# Nanobody swaps at the surface of dephospho-CoA kinase

A phenylalanine on a helix of the target, dephospho-CoA kinase from Bacillota, offered an aromatic surface against which the starting nanobody's CDR3 loop rested. All structures and binding changes described here were predicted by computation, not observed in an experiment.

Target sequence: MKVIGITGGVGSGKSEVLKFLEQEYGAVVCQMDEVAKQIQKKGTQAFSRIVQEFGEQIVGNNGELDRMKLGSCVFADEKKLQRLNDIVHPEVLEWVRKDILKKKEECCSYYIVEAALLPEVGKELCDELWYIYTDEAVRRERLKSSRHYTDEKITRMIASQPVEEVFRKACTVVIDNSGDFEATKRQIGDRLNK

Starting nanobody: QLQLVESGGGLVQPGGSLRLSCAASGFKPNHDPYAWVRQPHGKGLEYIATIYKNEGLTWYSDSVKGRFTISRDNAKNTLYLQMNSLKPEDTAMYYCARLVKLIFGEPGFYKGQGTQVTVSS

Predicted starting complex, target first:
Amino acid sequence: MKVIGITGGVGSGKSEVLKFLEQEYGAVVCQMDEVAKQIQKKGTQAFSRIVQEFGEQIVGNNGELDRMKLGSCVFADEKKLQRLNDIVHPEVLEWVRKDILKKKEECCSYYIVEAALLPEVGKELCDELWYIYTDEAVRRERLKSSRHYTDEKITRMIASQPVEEVFRKACTVVIDNSGDFEATKRQIGDRLNK
Amino acid sequence: QLQLVESGGGLVQPGGSLRLSCAASGFKPNHDPYAWVRQPHGKGLEYIATIYKNEGLTWYSDSVKGRFTISRDNAKNTLYLQMNSLKPEDTAMYYCARLVKLIFGEPGFYKGQGTQVTVSS
Repeated sequence: MKVIGITGGVGSGKSEVLKFLEQEYGAVVCQMDEVAKQIQKKGTQAFSRIVQEFGEQIVGNNGELDRMKLGSCVFADEKKLQRLNDIVHPEVLEWVRKDILKKKEECCSYYIVEAALLPEVGKELCDELWYIYTDEAVRRERLKSSRHYTDEKITRMIASQPVEEVFRKACTVVIDNSGDFEATKRQIGDRLNK
Repeated sequence: QLQLVESGGGLVQPGGSLRLSCAASGFKPNHDPYAWVRQPHGKGLEYIATIYKNEGLTWYSDSVKGRFTISRDNAKNTLYLQMNSLKPEDTAMYYCARLVKLIFGEPGFYKGQGTQVTVSS
């Protein structure tokens, strides 16, 4: 089984690429942000450690973590932010490693690991890394038109991401998704020899 | 405690200039993206200028482009906003903000207490 890491800037069209790989190549898709949400649910080890670290005031009325209260607690304090990441990151990696082993035993041909910060958070999980490149002007237009993001939100999201050079140095494959999706599909097909 | 402290606000006439400062203690301005944000009374936050880790890379909103300049002095751990050709609509509380990333999820920010800028005849 081949484990492919997929990353790219916000608005790069990663979701279309992931769907195409799932539908046309039977790929198993693992989005690390979704794993992070699942492992932080009430009753998990990460949930308990987060509450122990930051106090019960970050728990909402439904018994789950209140993301606004937790954010208010950690964004003001670099050490608290680091402690939160140190709790969550290892739990996500362990979950993904177990799922990779399970899918390998199920004889899946492709396992996709996706994250916005994949070179920093999950490089070791992957046999190769793909950068989904989209020109910044195109990314901004897609975010405004399809997700209705404000210029403020787009700038904040882009500013938190690695610059393009970091992605290109870390990733061995570049897929250009700036144009029509048929051109993107050809690049993917050429890489996978299908 | 990590702190961002804004200063340099005040009352100024239309067409005037101000220079805002942001003293960053416990943060390293050259390692993280920083922004100036403003909040007009009774309105939401507006990001107006961002300076990235690379000092040659900046962003400005259309409302301030060509009039405002963001900069930083890494030796003093201080960010600046030079505001020229001020207009009454620039009246707001101005905040310095550090943009922070979570490993997973949407990015956040930490802002100071702000400094008031009032542009009025």

Numbering runs sequentially along each chain, not by an antibody scheme. Residues belong to the binder unless assigned to the target.

## CDR3 and neighbouring positions

In trial 1, p.Asp32Tyr in CDR1 with p.Lys101Leu and p.Glu106Leu in CDR3 was predicted to reduce affinity relative to the starting design. Asp32 had lacked a steady contact, whereas Lys101 had formed a salt bridge with target Glu120, and Glu106 with target Lys153. The variant could not be placed reliably, so the loss of these charge pairs was only a possible cause.

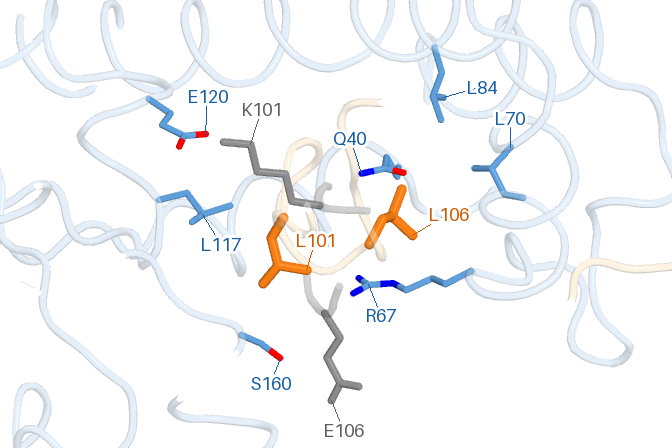
Swaps p.Lys101Leu and p.Glu106Leu, with old side chains in gray, new ones in orange and target residues, including Arg67, Leu117 and Glu120, in blue. Here and below, any dashes link polar atoms that lie close in one sampled model; the text counts only contacts that most of the models share.

With p.Val100Trp, p.Ile103Leu and p.Phe104Arg in trial 2, predicted affinity fell sharply. Val100 had rested on target Phe75, Ile103 on target Asn85, His89 and Val121, and Phe104 in a largely nonpolar target patch including Met32, Ala36 and Val92. No dependable binding mode emerged. Burying arginine's charge or fitting tryptophan's bulk may have been costly.

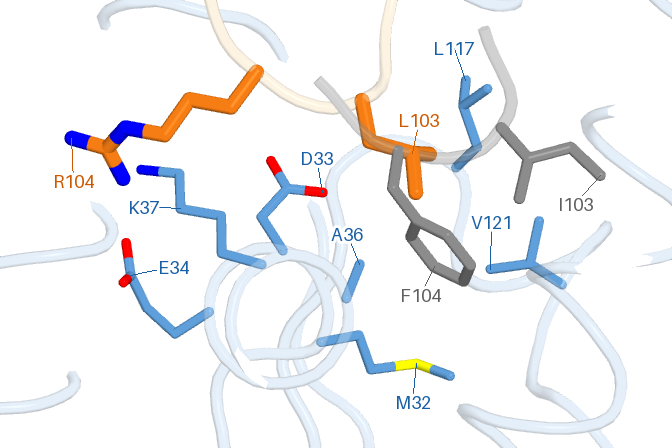
Swaps p.Phe104Arg and p.Ile103Leu, overlaid on the earlier design's pose, near target Met32, Ala36 and Val121.

Owing to p.Thr50Ser, p.Val100Ile and p.Leu102Ile in trial 3, the modelled complex weakened greatly. Thr50, just before CDR2, had only grazed target Ala159, while Val100 and Leu102 had both lain against target Phe75. The new contacts were uncertain, but the result suggested that packing around this ring might depend on shape as well as hydrophobicity.

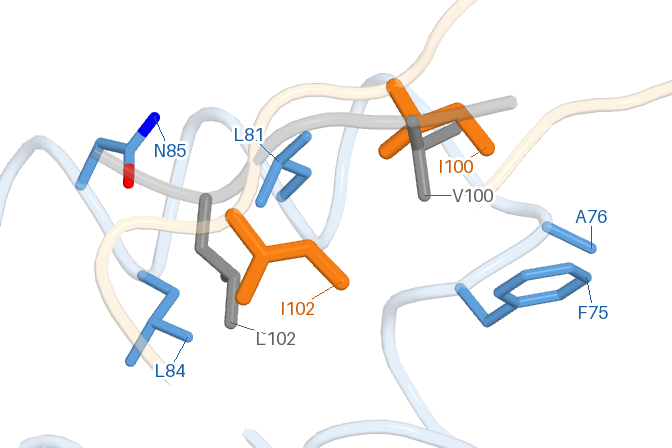
Swaps p.Leu102Ile and p.Val100Ile beside target Phe75, Leu81 and Leu84.

## CDR1 and CDR3 around target Glu78 and Arg156

Judged against the starting design, p.Pro29Val, p.Pro33Asn and p.Pro107Asp in trial 4 conferred improved predicted binding, and all were carried forward. In CDR1, position 29 made no lasting contact before or after. Pro33 had merely brushed target Ala159, but Asn33 hydrogen-bonded to the backbone of target Ala159 and Gln161. In CDR3, Asp107 formed a salt bridge with target Arg156, replacing proline's backbone hydrogen bond to that residue and its packing on target Met157 and Ser160. Either new polar interaction could have outweighed the loss of the salt bridge between Arg98 and target Glu78.

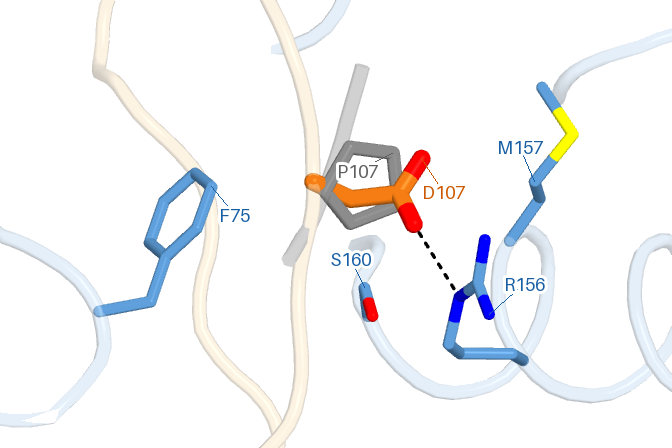
Swap p.Pro107Asp with target Arg156, Met157 and Ser160.

Trial 5 gave reason to expect that p.Asp32Tyr, p.Lys101Leu and p.Ile103Leu made binding stronger, and this variant became the best design so far. Asp32 had sat near the like charge of target Glu78; Tyr32 instead hydrogen-bonded to it and packed against it and target Leu81. Arg98 also regained its bridge to target Glu78. Leu101 kept lysine's contact with target Leu117 and added target Ser160 and Gln161. Leu103 stayed on target His89, exchanging target Asn85 and Val121 for Val92. Relief of charge repulsion plausibly helped. Two of these swaps had appeared in trial 1, so that setback may have reflected p.Glu106Leu or the different background.

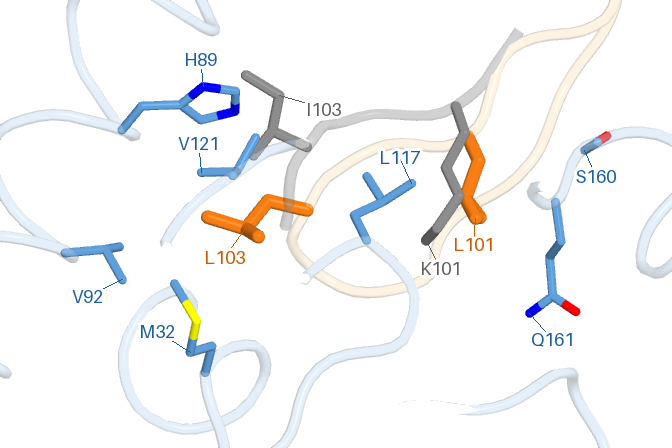
Swaps p.Ile103Leu and p.Lys101Leu among target His89, Val92, Leu117 and Gln161.

In trial 6, p.Trp59Tyr, p.Arg98Lys and p.Glu106Thr were predicted to reduce affinity greatly compared with the best design so far. Trp59, just beyond CDR2, had leaned on target Thr155. Arg98 had paired with target Glu78, and Glu106 by this stage with target Arg67. The variant's placement was unreliable. Threonine could not preserve a salt bridge and lysine lacked arginine's broad hydrogen-bonding group, but neither effect was isolated.

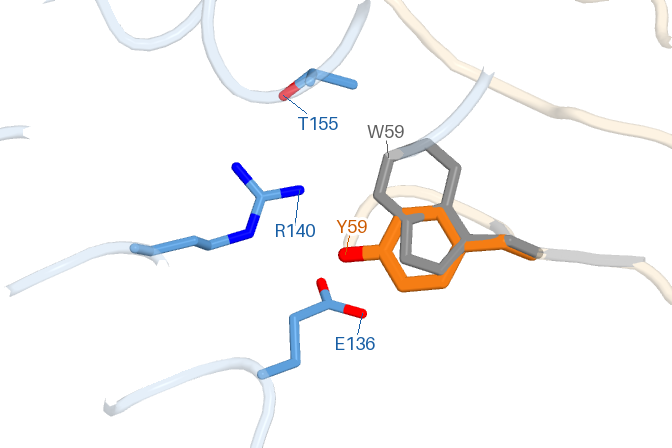
Swap p.Trp59Tyr, overlaid on the earlier design's pose, with target Glu136, Arg140 and Thr155.

After p.Asn33Pro, p.Asn54Tyr and p.Arg98Glu in trial 7, expected affinity dropped steeply. Proline removed the amide that had bonded to the target backbone, tyrosine enlarged a CDR2 residue that had touched target Val166, and glutamate reversed the charge facing target Glu78. Repulsion and lost hydrogen bonds were plausible causes, although no trustworthy structure confirmed them.

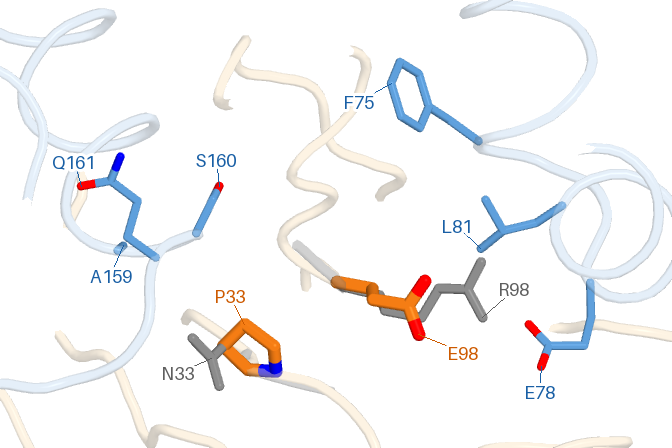
Swaps p.Arg98Glu and p.Asn33Pro, overlaid on the earlier design's pose, with target Glu78, Ala159 and Gln161.

## The middle of CDR3

As a result of p.Leu101Ile, p.Phe104Gly and p.Glu106Leu in trial 8, the computed complex became much weaker. Ile101 retained target Leu117 and Ser160 but lost Gln161. Phe104 had packed against target Ala36, Gln40 and Arg67, whereas Gly104 made backbone hydrogen bonds to target Asp33 and Arg67. Leu106 touched target Arg67 and Leu70 without the former salt bridge. The new contacts apparently did not compensate for the missing ring and charge.

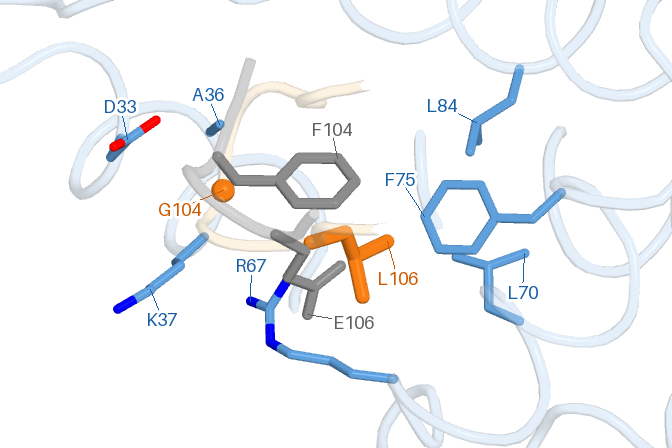
Swaps p.Phe104Gly and p.Glu106Leu near target Asp33, Ala36, Arg67 and Leu70.

Set against the best design so far, p.Leu102Tyr, p.Leu103Ser and p.Phe109Trp in trial 9 conferred greatly diminished predicted binding. Leu102 had contacted target Phe75, Leu103 target His89 and Val92, and Phe109 target Arg156. The new arrangement remained unresolved. Serine may have left nonpolar surface uncovered, and the larger aromatics may have crowded their sites.

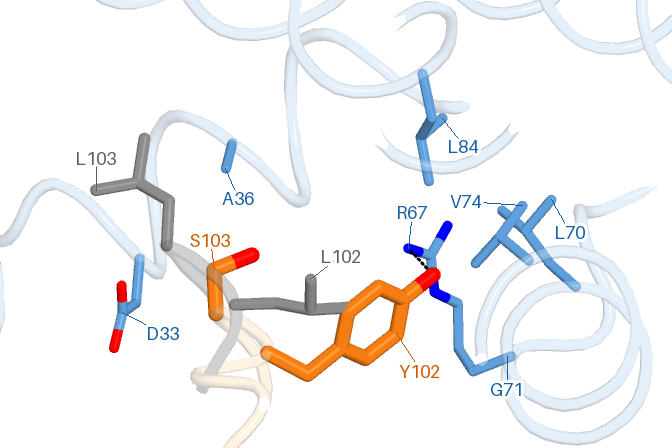
Swaps p.Leu102Tyr and p.Leu103Ser with target Arg67, Leu70, Val74 and Leu84.

## CDR1 and CDR2 along target Ala159 to Val166

In trial 10, p.Asn54Gly alone was expected to make binding weaker. Asn54 had lain against target Val166, but glycine held no steady contact. Nearby Tyr52 left target Ala159, reaching target Val166 and hydrogen-bonding to target Glu120, while Asn33 lost its bond to target Gln161. Removing one side chain thus seemed to disturb its neighbours.

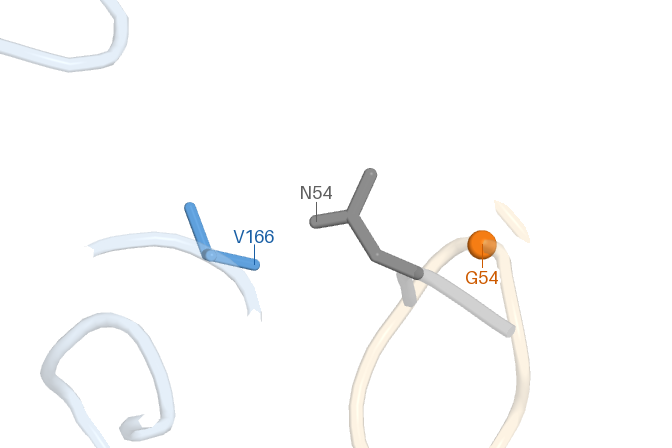
Swap p.Asn54Gly beside target Val166.

The single swap p.Asn33Thr in trial 11 was predicted to lower affinity far below that of the best design so far. The variant had no reliable docked position. Threonine, though polar, is shorter and branched, and probably could not reproduce asparagine's bonds to the backbone of target Ala159 and Gln161.

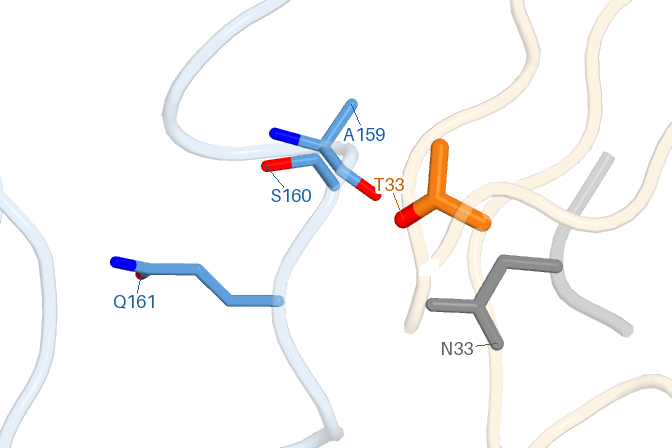
Swap p.Asn33Thr with target Ala159, Ser160 and Gln161.

## CDR3 opposite the target's basic residues

With p.Glu106Trp alone in trial 12, predicted affinity decreased sharply. Glu106 had both packed against target Arg67 and formed a salt bridge with it. Tryptophan's contacts could not be established, so lost charge, added bulk or both may have been responsible.

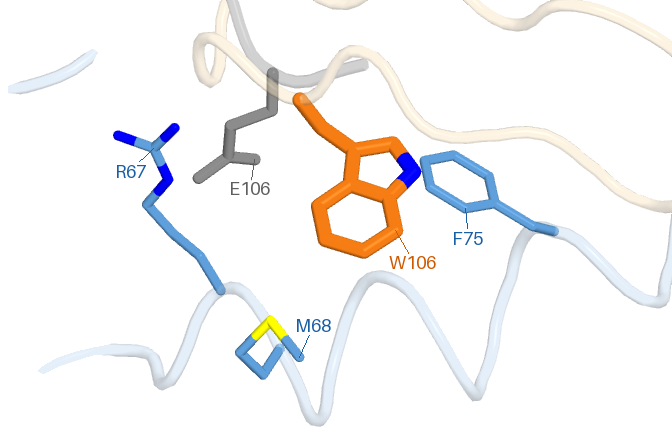
Swap p.Glu106Trp near target Arg67, Met68 and Phe75.

Owing to p.Asn33Ser, p.Glu106Trp and p.Asp107Trp in trial 13, the modelled complex weakened severely. Its geometry was uncertain, but the swaps removed Asn33's amide, Glu106's pairing with target Arg67, and Asp107's bridges to target Lys153 and Arg156. Because p.Glu106Trp had been very damaging alone, the cost of the other swaps could not be judged.

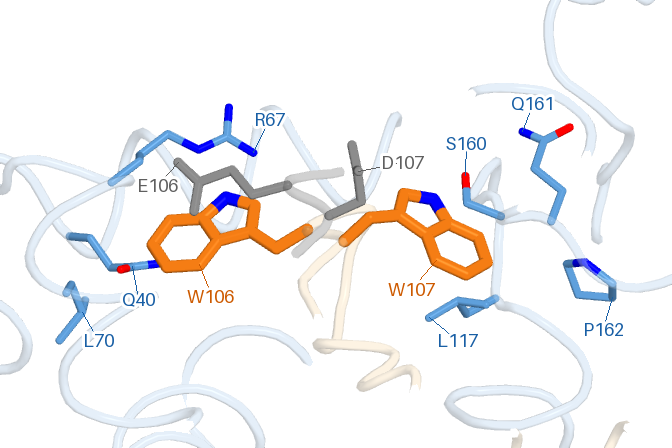
Swaps p.Asp107Trp and p.Glu106Trp with target Arg67, Leu117 and Ser160.

## The rim near target Val163 and Glu165

Judged against the best design so far, p.Leu57Ala in trial 14 conferred improved predicted binding and was kept. In CDR2, Leu57 had touched target Val163 and Glu165, while alanine touched only Val163. The contacts did not readily explain the gain, although withdrawing nonpolar bulk from a carboxylate may have helped.

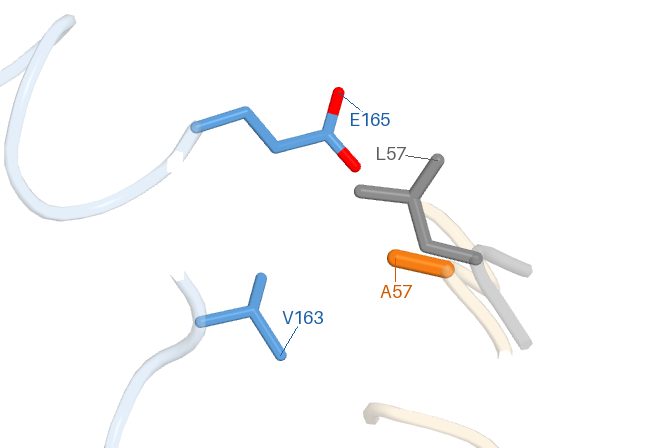
Swap p.Leu57Ala beside target Val163 and Glu165.

Trial 15 gave reason to expect that p.Phe27Arg, p.Ala57Tyr and p.Trp59Tyr made binding much weaker. In CDR1, Arg27 kept phenylalanine's packing on target Glu78 and added a salt bridge and a backbone hydrogen bond. Tyr57 restored contact with target Glu165, Tyr59 lost target Thr155 and only skimmed target Glu136, and Leu2 lost target Ala76. Renewed bulk at position 57 or the lost packing may have outweighed the added polar contacts.

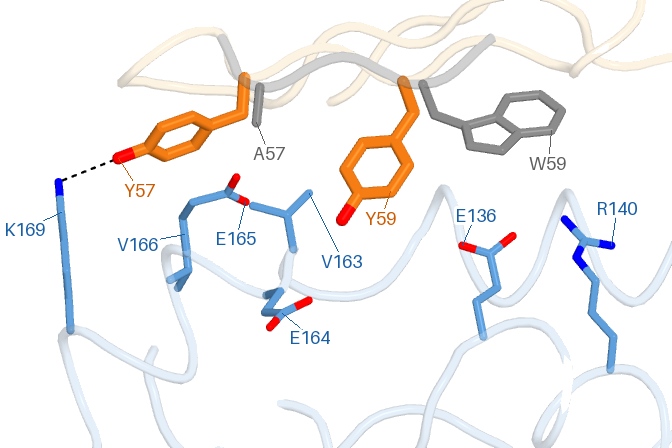
Swaps p.Trp59Tyr and p.Ala57Tyr with target Glu136, Val163 and Glu165.

## The whole interface

The best design overall came from trial 14 and was predicted to bind far better than the start. It carried p.Pro29Val, p.Asp32Tyr, p.Pro33Asn, p.Leu57Ala, p.Lys101Leu, p.Ile103Leu and p.Pro107Asp.

Final nanobody: QLQLVESGGGLVQPGGSLRLSCAASGFKVNHYNYAWVRQPHGKGLEYIATIYKNEGATWYSDSVKGRFTISRDNAKNTLYLQMNSLKPEDTAMYYCARLVLLLFGEDGFYKGQGTQVTVSS

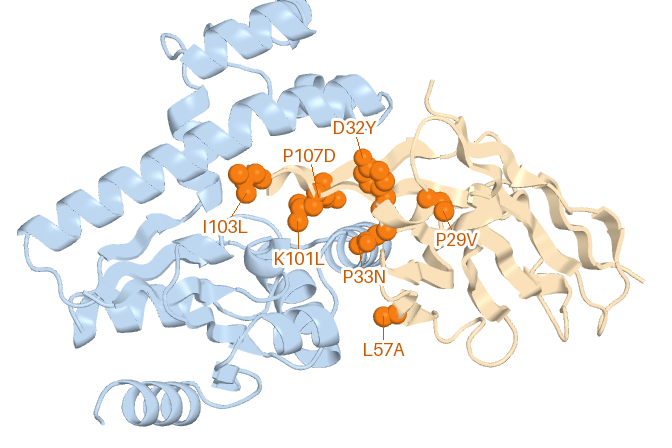
The final complex, with the target in pale blue, the binder in pale orange and side chains that differ from the start as orange spheres.

The predictions favored nonpolar CDR3 packing: Val100 and Leu102 on target Phe75, Leu101 on target Leu117, Leu103 on target His89 and Val92, and Phe104 near target Ala36. Around it they favored complementary charges, with Arg98 facing target Glu78, Glu106 facing target Arg67, and Asp107 facing target Lys153 and Arg156. Tyr32 beside target Glu78 and Trp59 on target Thr155 also belonged to the preferred design. Most of this evidence came from combined swaps.

Single swaps gave the clearest preferences: asparagine over threonine at 33, asparagine over glycine at 54, alanine over leucine at 57, and glutamate over tryptophan at 106. The predictions disfavored designs that placed an acid near target Glu78, removed the charge at 106, or replaced the nonpolar side chains at 103 and 104 with tiny or charged ones.